Side-chain substitutions in an antibody Fv against a bacterial DUF4242 protein

How does an antibody fit a surface where acidic and basic side chains lie side by side, among aromatic rings and exposed backbone? A charge that suits one neighbor may repel the next, and a nonpolar group may cover a patch at the cost of a hydrogen bond. This site, formed by helices, strands and loops of a bacterial DUF4242 domain-containing protein, poses that problem.

Target sequence: MSYTRVQVFEVPLSWSETMKMFRKTVEPSLNALKKQKVVSRWSSVQTGDHKGVCSGMVIAEFPNKAAMNKYLKTMAAIRDGIAADTGMQFWIYHGTVKASG

Starting Fv: VH: QVQLVQSGAEVKKPGSSVKVSCKASGGTRKKSNISWVRQAPGQGLEWMGWIIPTVGKPNYAQKFQGRVIITADESSNTAYMELNSLKSEDTAVYYCAKLGVFYDSEDDNAYPIGLDIWGQGTMVTVSS VL: DIVLTQTPLSLPVSLGDQASISCRSSQSVLHSNGNFLYHWYLQKPGQSPKLLIYKASERASGVPDRFSGSGSGTDFTLKISRVEAEDLGVYFCSQITPSFTTTFGAGTKLELK

Co-folded model of the target and the binder:
């Protein structure tokens, strides 16, 4: 069964500033994991930019739970560093894909 | 554990400016979000603004907008707060403080936990 | 702007007493993700403030379990089950917004009778 994981984030940076950080620190590892077939696909979604506070989501899909767990282990140090440097708040939704189009 | 060390006390004339430094040393997280907070004698705490040094982005409390400039030198792990057009009511101890962050690798959650590490304070006296 | 109102402003105690300090926010500080970005600080005489409680009820590292925080919505409380001499000083409640703007209460001075 495939898995989906959504990381919701919020930080008082612009979308441009947030994406610059994402491209430098997160995107290379996501793309490497995609080449390894650990991540099936990913997207970064802007959900808001209000009074200098950027909010959004990183959506990732995985062929199975084991792949999602490998992704979490691989990304942990990067996420810890982003949070420590910026104070970015993030929280997670995840689950098994039951239907898709 | 990171430590924040501030520059020494200053005596200033009204109308002048002061620039206080805050150097992060020790520990592994020297580039975190830094806030500036002041305290007039016998008074409470007043937040002035913050900076995210890795981005170079400051944010200022509305009261200080236009008079305060907060900067950071990422290479020296030092943040600065400059307050212009000083008046006697700007006499205070000025603190820098680091924004603490909780990260849970198991749940992959993060949130700020407040100002967890504070500098020793810098007394700024404004008198003629 | 959020206003934090602390009561009492002065709290005379004897050592070993239970102490209770209230803080009321002019607006709810609950984030849509369920978090309270609400904090308590202690400033001892001649010292920098020290974080005691974060997320309304979580003790910071090294804070004794005689300190407890509680509350929700707009009303928050700090309790000390048995006051010790090192607990004397000024307590500030505080909150942080999503833009990391920070507000402090006026402070409560915990002092000996």
């Amino acid at each position: 069964m495939s898995y989906t994981r959504v990381q919701v984030f919020e930080v008082p940076l612009s979308w441009s500033e947030t994406m610059k950080m994402f491209r430098k620190t997160v995107e290379p590892s996501l793309n490497a994991l995609k080449k390894q077939k650990v991540v099936s696909r990913w997207s970064s979604v802007q959900t808001g930019d209000h009074k200098g506070v950027c909010s959004g989501m990183v959506i990732a899909e995985f062929p199975n739970k084991a792949a999602m767990n490998k992704y979490l282990k691989t990304m942990a140090a990067i996420r810890d560093g982003i949070a420590a440097d910026t104070g970015m708040q993030f929280w997670i939704y995840h689950g098994t894909v039951k239907a898709s189009g | 554990q990171v430590q924040l060390v501030q520059s020494g006390a200053e005596v200033k004339k009204p109308g002048s400016s002061v620039k206080v430094s805050c150097k992060a040393s020790g520990g592994t997280r020297k580039k975190s979000n830094i806030s500036w907070v002041r305290q007039a004698p016998g008074q409470g705490l007043e937040w002035m603004g913050w900076i995210i040094p890795t981005v170079g982005k400051p944010n200022y409390a509305q009261k200080f907008q236009g008079r305060v400039i907060i900067t950071a030198d990422e290479s020296s792990n030092t943040a600065y707060m400059e307050l212009n057009s000083l008046k006697s009511e700007d006499t205070a101890v000025y603190y820098c403080a680091k924004l603490g962050v909780f990260y849970d690798s198991e749940d992959d959650n993060a949130y700020p936990i407040g100002l967890d590490i504070w500098g020793q304070g810098t007394m700024v006296t404004v008198s003629s | 702007d959020i206003v934090l109102t602390q009561t009492p402003l002065s709290l005379p105690v004897s050592l070993g007493d239970q102490a209770s300090i209230s803080c009321r926010s002019s607006q709810s500080v609950l984030h849509s993700n369920g978090n309270f970005l609400y904090h308590w600080y202690l400033q001892k005489p001649g010292q920098s403030p020290k974080l005691l409680i974060y997320k309304a009820s979580e003790r910071a590292s090294g804070v004794p379990d005689r300190f407890s925080g509680s509350g929700s919505g707009t009303d928050f409380t700090l309790k000390i089950s048995r006051v010790e001499a090192e607990d004397l000083g000024v307590y500030f409640c505080s909150q942080i917004t999503p833009s990391f703007t920070t507000t402090f209460g006026a402070g409560t001075k915990l002092e000996l009778k």

All structures and effects here come from computation and interface scoring, with no experimental measurement. Numbering runs sequentially along each chain, and antibody residues are marked VH or VL. Each variant is compared with the parent sequence, meaning the best design so far.

Variant 1. The substitutions are A to S at VH position 110, L to V at VL position 37 and P to G at VL position 98. VH A110, in CDR-H3, pairs backbone to backbone with target F90, VL L37 grazes target Q89, and VL P98 rests on target E10 and V53. The combination is predicted to be harmful. The serine keeps the pairing, but the valine has no steady contact and the glycine only brushes V53. Lost packing is a plausible cause, and the parent sequence stays.

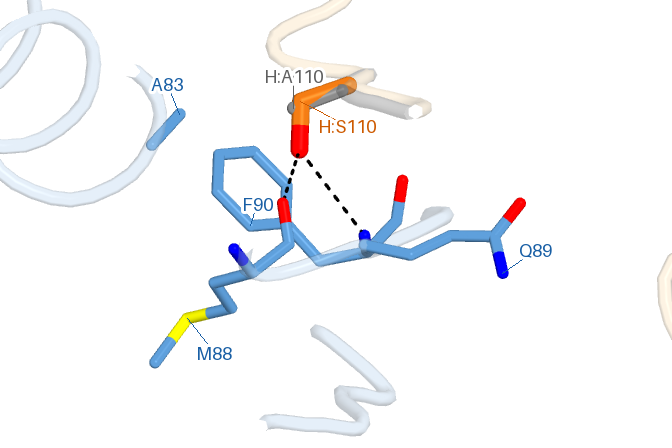
VH A to S at position 110, with the old side chain gray, the new one orange and target A83, M88, Q89 and F90 blue. Here and below, any dashes link polar atoms that lie close in one sampled model; the description keeps to bonds found in a majority of the models.

Variant 2. R to I at VH position 29 and T to I at VH position 54 accompany N to G at VL position 33. VH R29 and T54 lie against target helix residues A84 and D85, respectively, while VL N33 hydrogen-bonds to target Q89 and touches W91. The variant is far inferior by the score and is dropped. VH I54 reaches target M21 and K24, but VH I29 has no steady partner and the glycine loses the hydrogen bond. The pose shifts, perhaps because several anchors change at once.

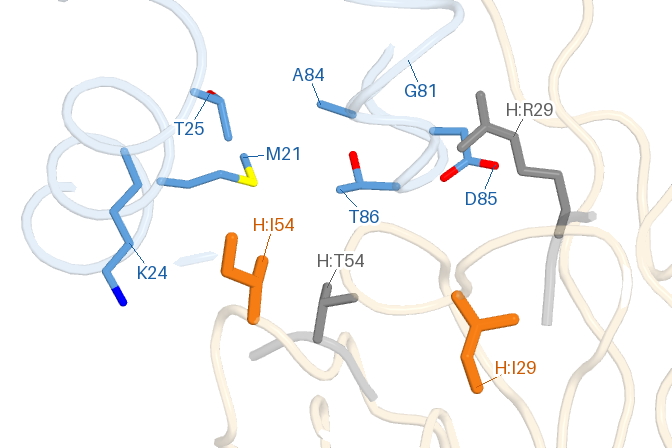
VH T to I at position 54 and R to I at position 29, with target M21, K24, A84 and D85.

Variant 3. The single substitution is D to N at VH position 108. This CDR-H3 aspartate forms salt bridges with target R5 and R79, hydrogen-bonds to Q7 and contacts L72 and I92. The change is predicted to be harmless but brings no gain, so the aspartate stays. Asparagine only skims these residues. The contacts do not explain why losing two salt bridges costs so little.

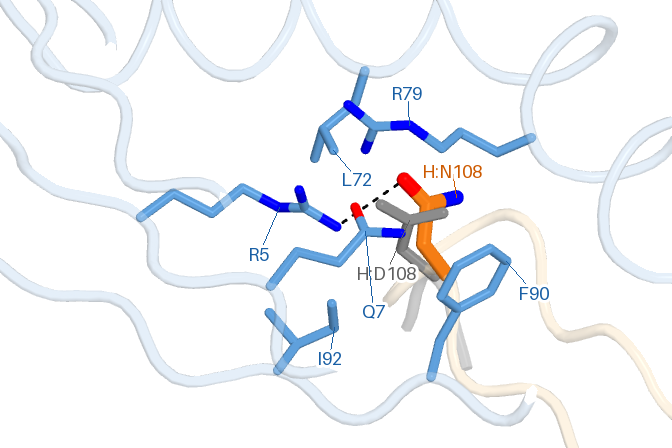
VH D to N at position 108, with target R5, Q7, L72, R79 and I92.

Variant 4. This combines T to L at VH position 54, Y to M at VH position 103 and P to V at VL position 98. VH T54 touches target D85, VH Y103 lies across target A76, R79, D80 and F90, and VL P98 covers target E10 and V53. The result is inferior by the score and is set aside. Leucine and valine keep the old contacts, with leucine adding target M21, whereas methionine meets only D80 and A83. Losing the ring against F90 may contribute.

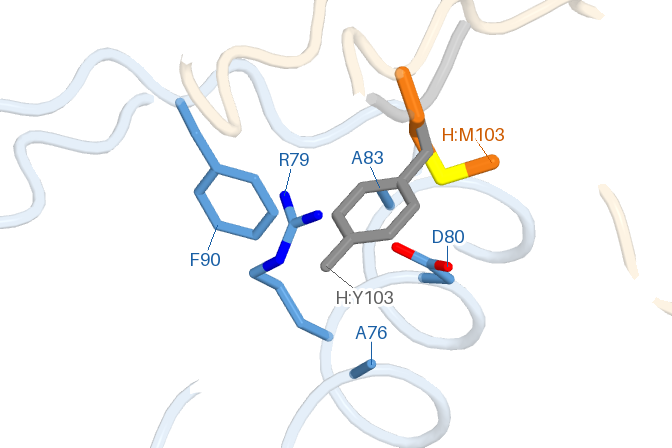
VH Y to M at position 103, with target A76, R79, D80, A83 and F90.

Variant 5. The substitutions are L to Y at VH position 99, Y to D at VH position 103 and S to Y at VL position 99. VH L99 grazes target G87, VH Y103 spans the helix and F90, and VL S99 brushes target P12 and V53. Together they are predicted to be very harmful, and none is kept. VL Y99 reaches target H50 and K51, while VH Y99 finds no steady contact. The aspartate forms a salt bridge with target R79 but sits near D80 and leaves F90, so repulsion and lost packing may outweigh the new bridge.

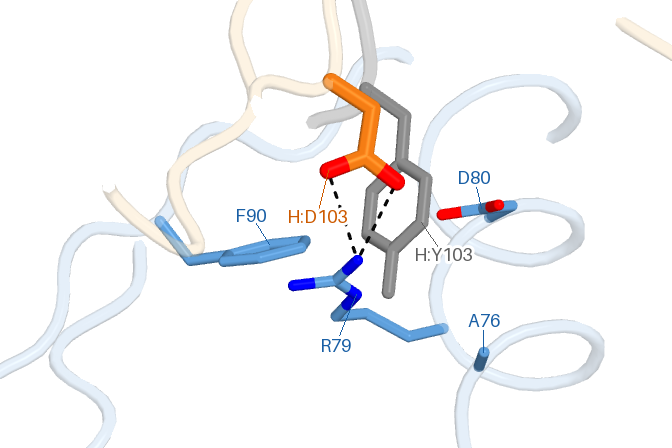
VH Y to D at position 103, with target A76, R79, D80 and F90.

Variant 6. K to N at VH position 31 and N to V at VH position 33 come with T to V at VL position 101. In CDR-H1, VH K31 grazes target D85 and VH N33 makes a backbone hydrogen bond to it; VL T101 has no steady target contact. The variant is superior by the score and becomes the parent sequence. VH V33 now sits against target T86, which VL F100 also reaches, while the other two positions remain peripheral. Nonpolar cover of the threonine may help, although no substitution is tested alone.

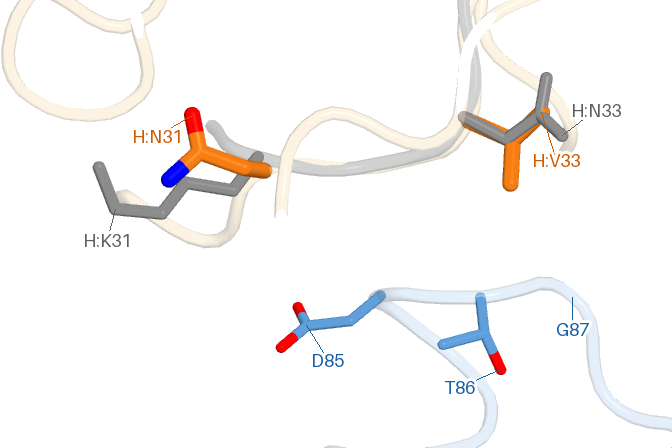
VH N to V at position 33 and K to N at position 31, with target D85, T86 and G87.

Variant 7. N to D at VH position 109 alters a residue that hydrogen-bonds to the backbone of target I92. The score is essentially unchanged, and the asparagine stays. Aspartate gives up that bond and leans on target W91, while VH S32 loses its bond to target A84. The new packing may offset these losses.

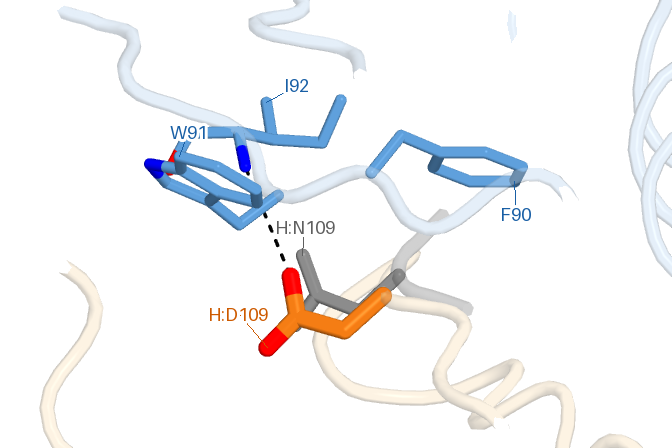
VH N to D at position 109, with target F90, W91 and I92.

Variant 8. P to V at VH position 112 replaces a CDR-H3 proline that rests against target Q89. This is predicted to be helpful, and the valine joins the parent sequence. It keeps the packing and adds a hydrogen bond from its own backbone to Q89. Proline has no backbone NH to donate, so freeing that group is a likely reason for the gain.

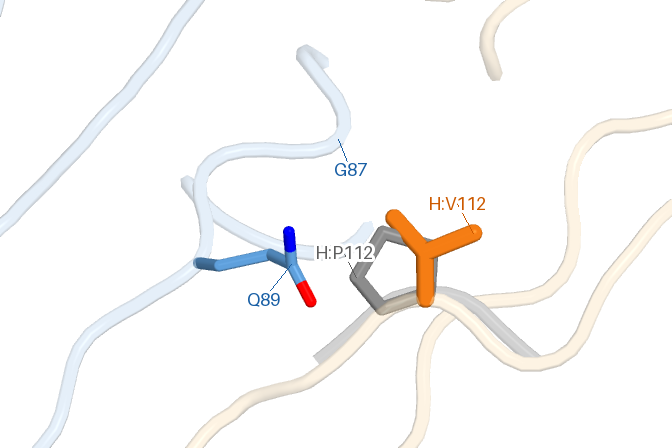
VH P to V at position 112, with target G87 and Q89.

Variant 9. The substitutions are Y to R at VH position 103, D to T at VH position 107 and G to R at VL position 34. VH Y103 now hydrogen-bonds to target R79 and touches D80 and F90, VH D107 grazes target I92, and VL G34 has no steady contact. By the score this variant is superior, and all three carry forward. VH R103 forms a salt bridge with D80 and keeps F90, despite the like charge of R79 nearby, although VH R29 loses a bridge to D80. The threonine remains marginal, and VL R34 lies on target W91. Both arginines may help, since their long side chains can pack against aromatic rings.

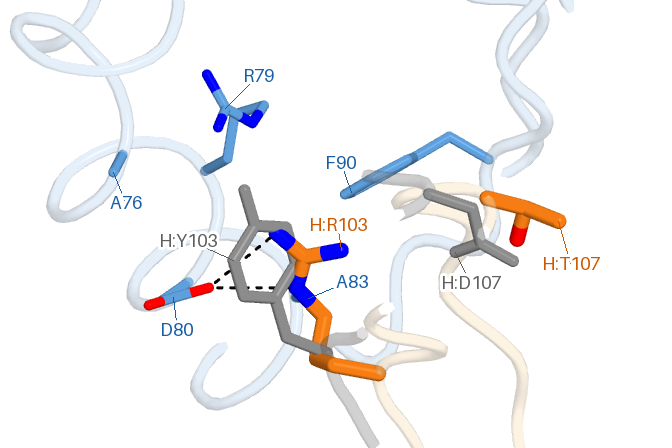
VH Y to R at position 103 and D to T at position 107, with target R79, D80, A83 and F90.

Variant 10. D to Q at VH position 108 is combined with N to H at VL position 33 and F to T at VL position 100. VH D108 bridges target R5 and R79, VL N33 now only brushes target W91 and Y93, and VL F100 covers target P12 and G87. The prediction is strongly harmful, so the parent sequence stands. Glutamine hydrogen-bonds to R5 and histidine meets W91, but threonine hardly reaches P12. Since variant 3 tolerates loss of the charge at VH 108, the missing phenyl ring is a reasonable suspect.

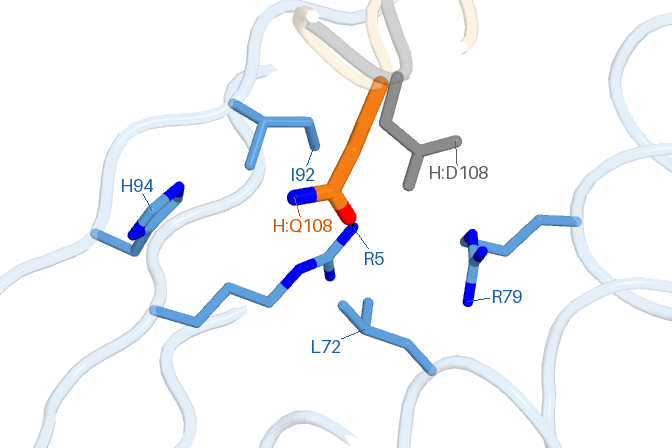
VH D to Q at position 108, with target R5, L72, R79 and I92.

Variant 11. In VH, the substitutions are K to T at position 57, D to L at position 108 and V to T at position 112. VH K57 lies on target L13 and bridges E17, VH D108 pairs with the two target arginines, and VH V112 bonds to target Q89. This variant is inferior by the score and is not retained. VH T112 preserves the backbone bond, but VH T57 offers E17 only a hydrogen bond and the leucine touches only target L72. Losing ion pairs at both sites, along with L13 packing, may explain the decline.

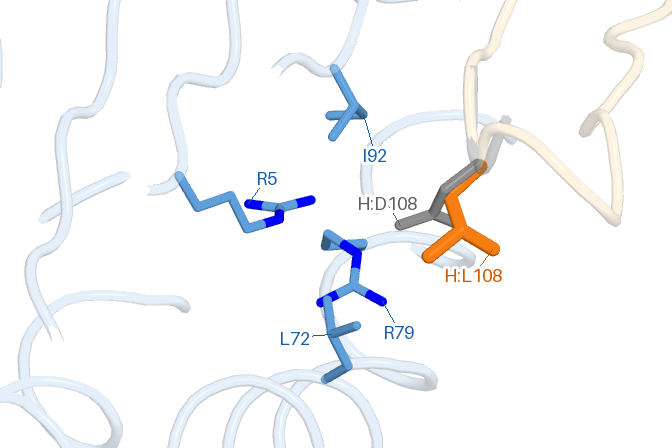
VH D to L at position 108, with target R5, L72, R79 and I92.

Variant 12. Here VH carries K to Q at position 57, N to I at position 109 and A to S at position 110. VH K57 engages target L13 and E17, VH N109 touches target W91 and bonds to the I92 backbone, and VH A110 pairs with target F90. The set is predicted to be very harmful and is discarded. Serine adds hydrogen bonds to the backbone of target M88 and F90, but isoleucine only packs against I92, and glutamine merely skims L13 and E17. The lost lysine contacts may matter, as in variant 11.

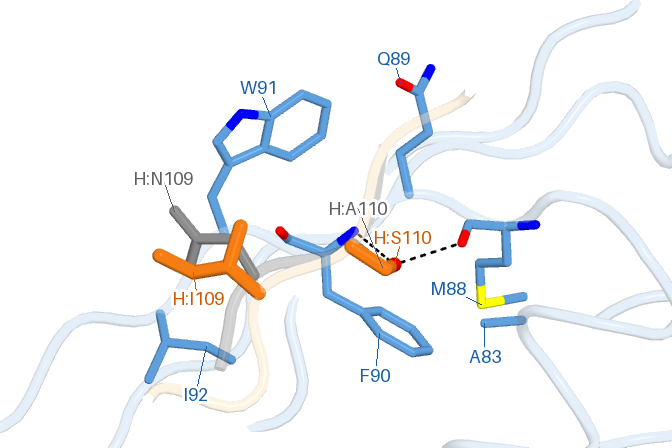
VH A to S at position 110 and N to I at position 109, with target M88, F90, W91 and I92.

Variant 13. K to R at VH position 57 changes the CDR-H2 residue that contacts target L13 and E17. It is predicted to be harmless, with no advantage, and lysine remains. Arginine keeps the E17 salt bridge and exchanges L13 packing for a hydrogen bond to the target P12 backbone. Either long cation seems to serve.

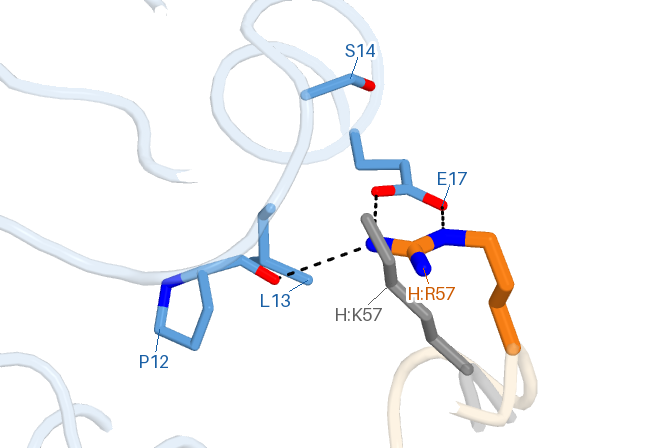
VH K to R at position 57, with target P12, L13, S14 and E17.

Variant 14. P to E at VL position 98 replaces a CDR-L3 residue resting on target V53. The variant scores level with the parent sequence, which is kept. Glutamate maintains that contact while bringing a like charge near target E10. Its flexible side chain may limit the repulsion.

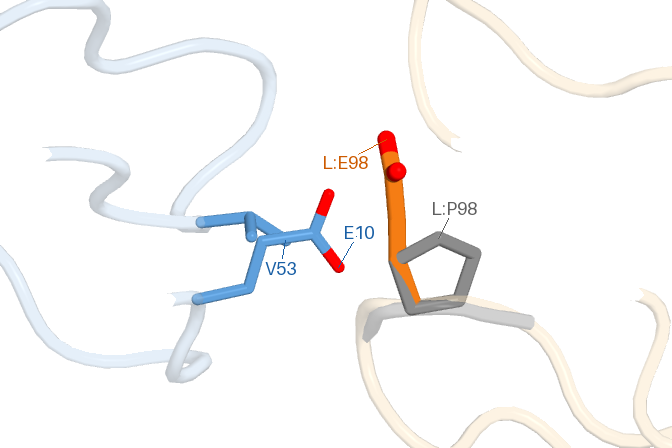
VL P to E at position 98, with target E10 and V53.

Variant 15. The substitutions are V to I at VH position 33, R to N at VH position 103 and R to Y at VL position 34. VH V33 contacts target T86, VH R103 engages target D80 and F90, and VL R34 lies on target W91. The variant is far inferior by the score and is dropped. Isoleucine keeps T86, but asparagine only grazes its neighbors and tyrosine has no steady contact. VH D108 also loses its bridge to target R5. This fits a role for one or both binder arginines without separating them.

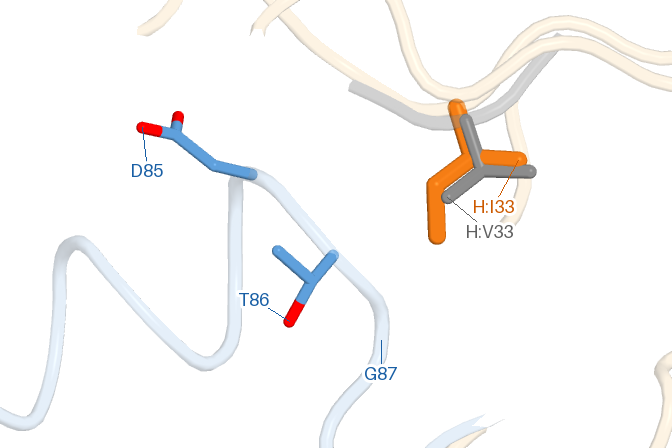
VH V to I at position 33, with target D85, T86 and G87.

The best design is variant 9, which also carries the substitutions of variants 6 and 8. It is far superior to the starting Fv by the score, and its interface is predicted with confidence.

Final Fv: VH: QVQLVQSGAEVKKPGSSVKVSCKASGGTRKNSVISWVRQAPGQGLEWMGWIIPTVGKPNYAQKFQGRVIITADESSNTAYMELNSLKSEDTAVYYCAKLGVFRDSETDNAYVIGLDIWGQGTMVTVSS VL: DIVLTQTPLSLPVSLGDQASISCRSSQSVLHSNRNFLYHWYLQKPGQSPKLLIYKASERASGVPDRFSGSGSGTDFTLKISRVEAEDLGVYFCSQITPSFVTTFGAGTKLELK

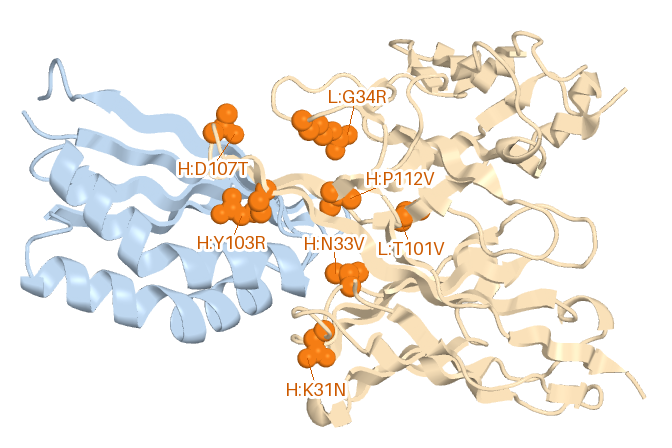
The final complex, with the target pale blue, the Fv pale orange and side chains that differ from the start as orange spheres.

The predictions favor a CDR-H3 that hydrogen-bonds along target Q89 to I92, with a small residue at VH 110 and a free backbone NH at VH 112, the one gain traced to a single substitution. They also favor long cations at VH 57 for target E17 and at VH 103 for target D80 and F90, and arginine at VL 34 against target W91. Nonpolar cover comes from VH V33 on target T86, VH W50 and VL F100 on target P12, and VH I52 and V55 on target L13. VH D108 complements target R5 and R79, although asparagine is tolerated, as are aspartate at VH 109 and glutamate at VL 98.

On the evidence of combined substitutions, the predictions argue against neutral residues at VH 57, short or acidic ones at VH 103, and removal of the ring at VL 100. A new salt bridge or hydrogen bond is no assurance of a better score when existing packing is lost along with it.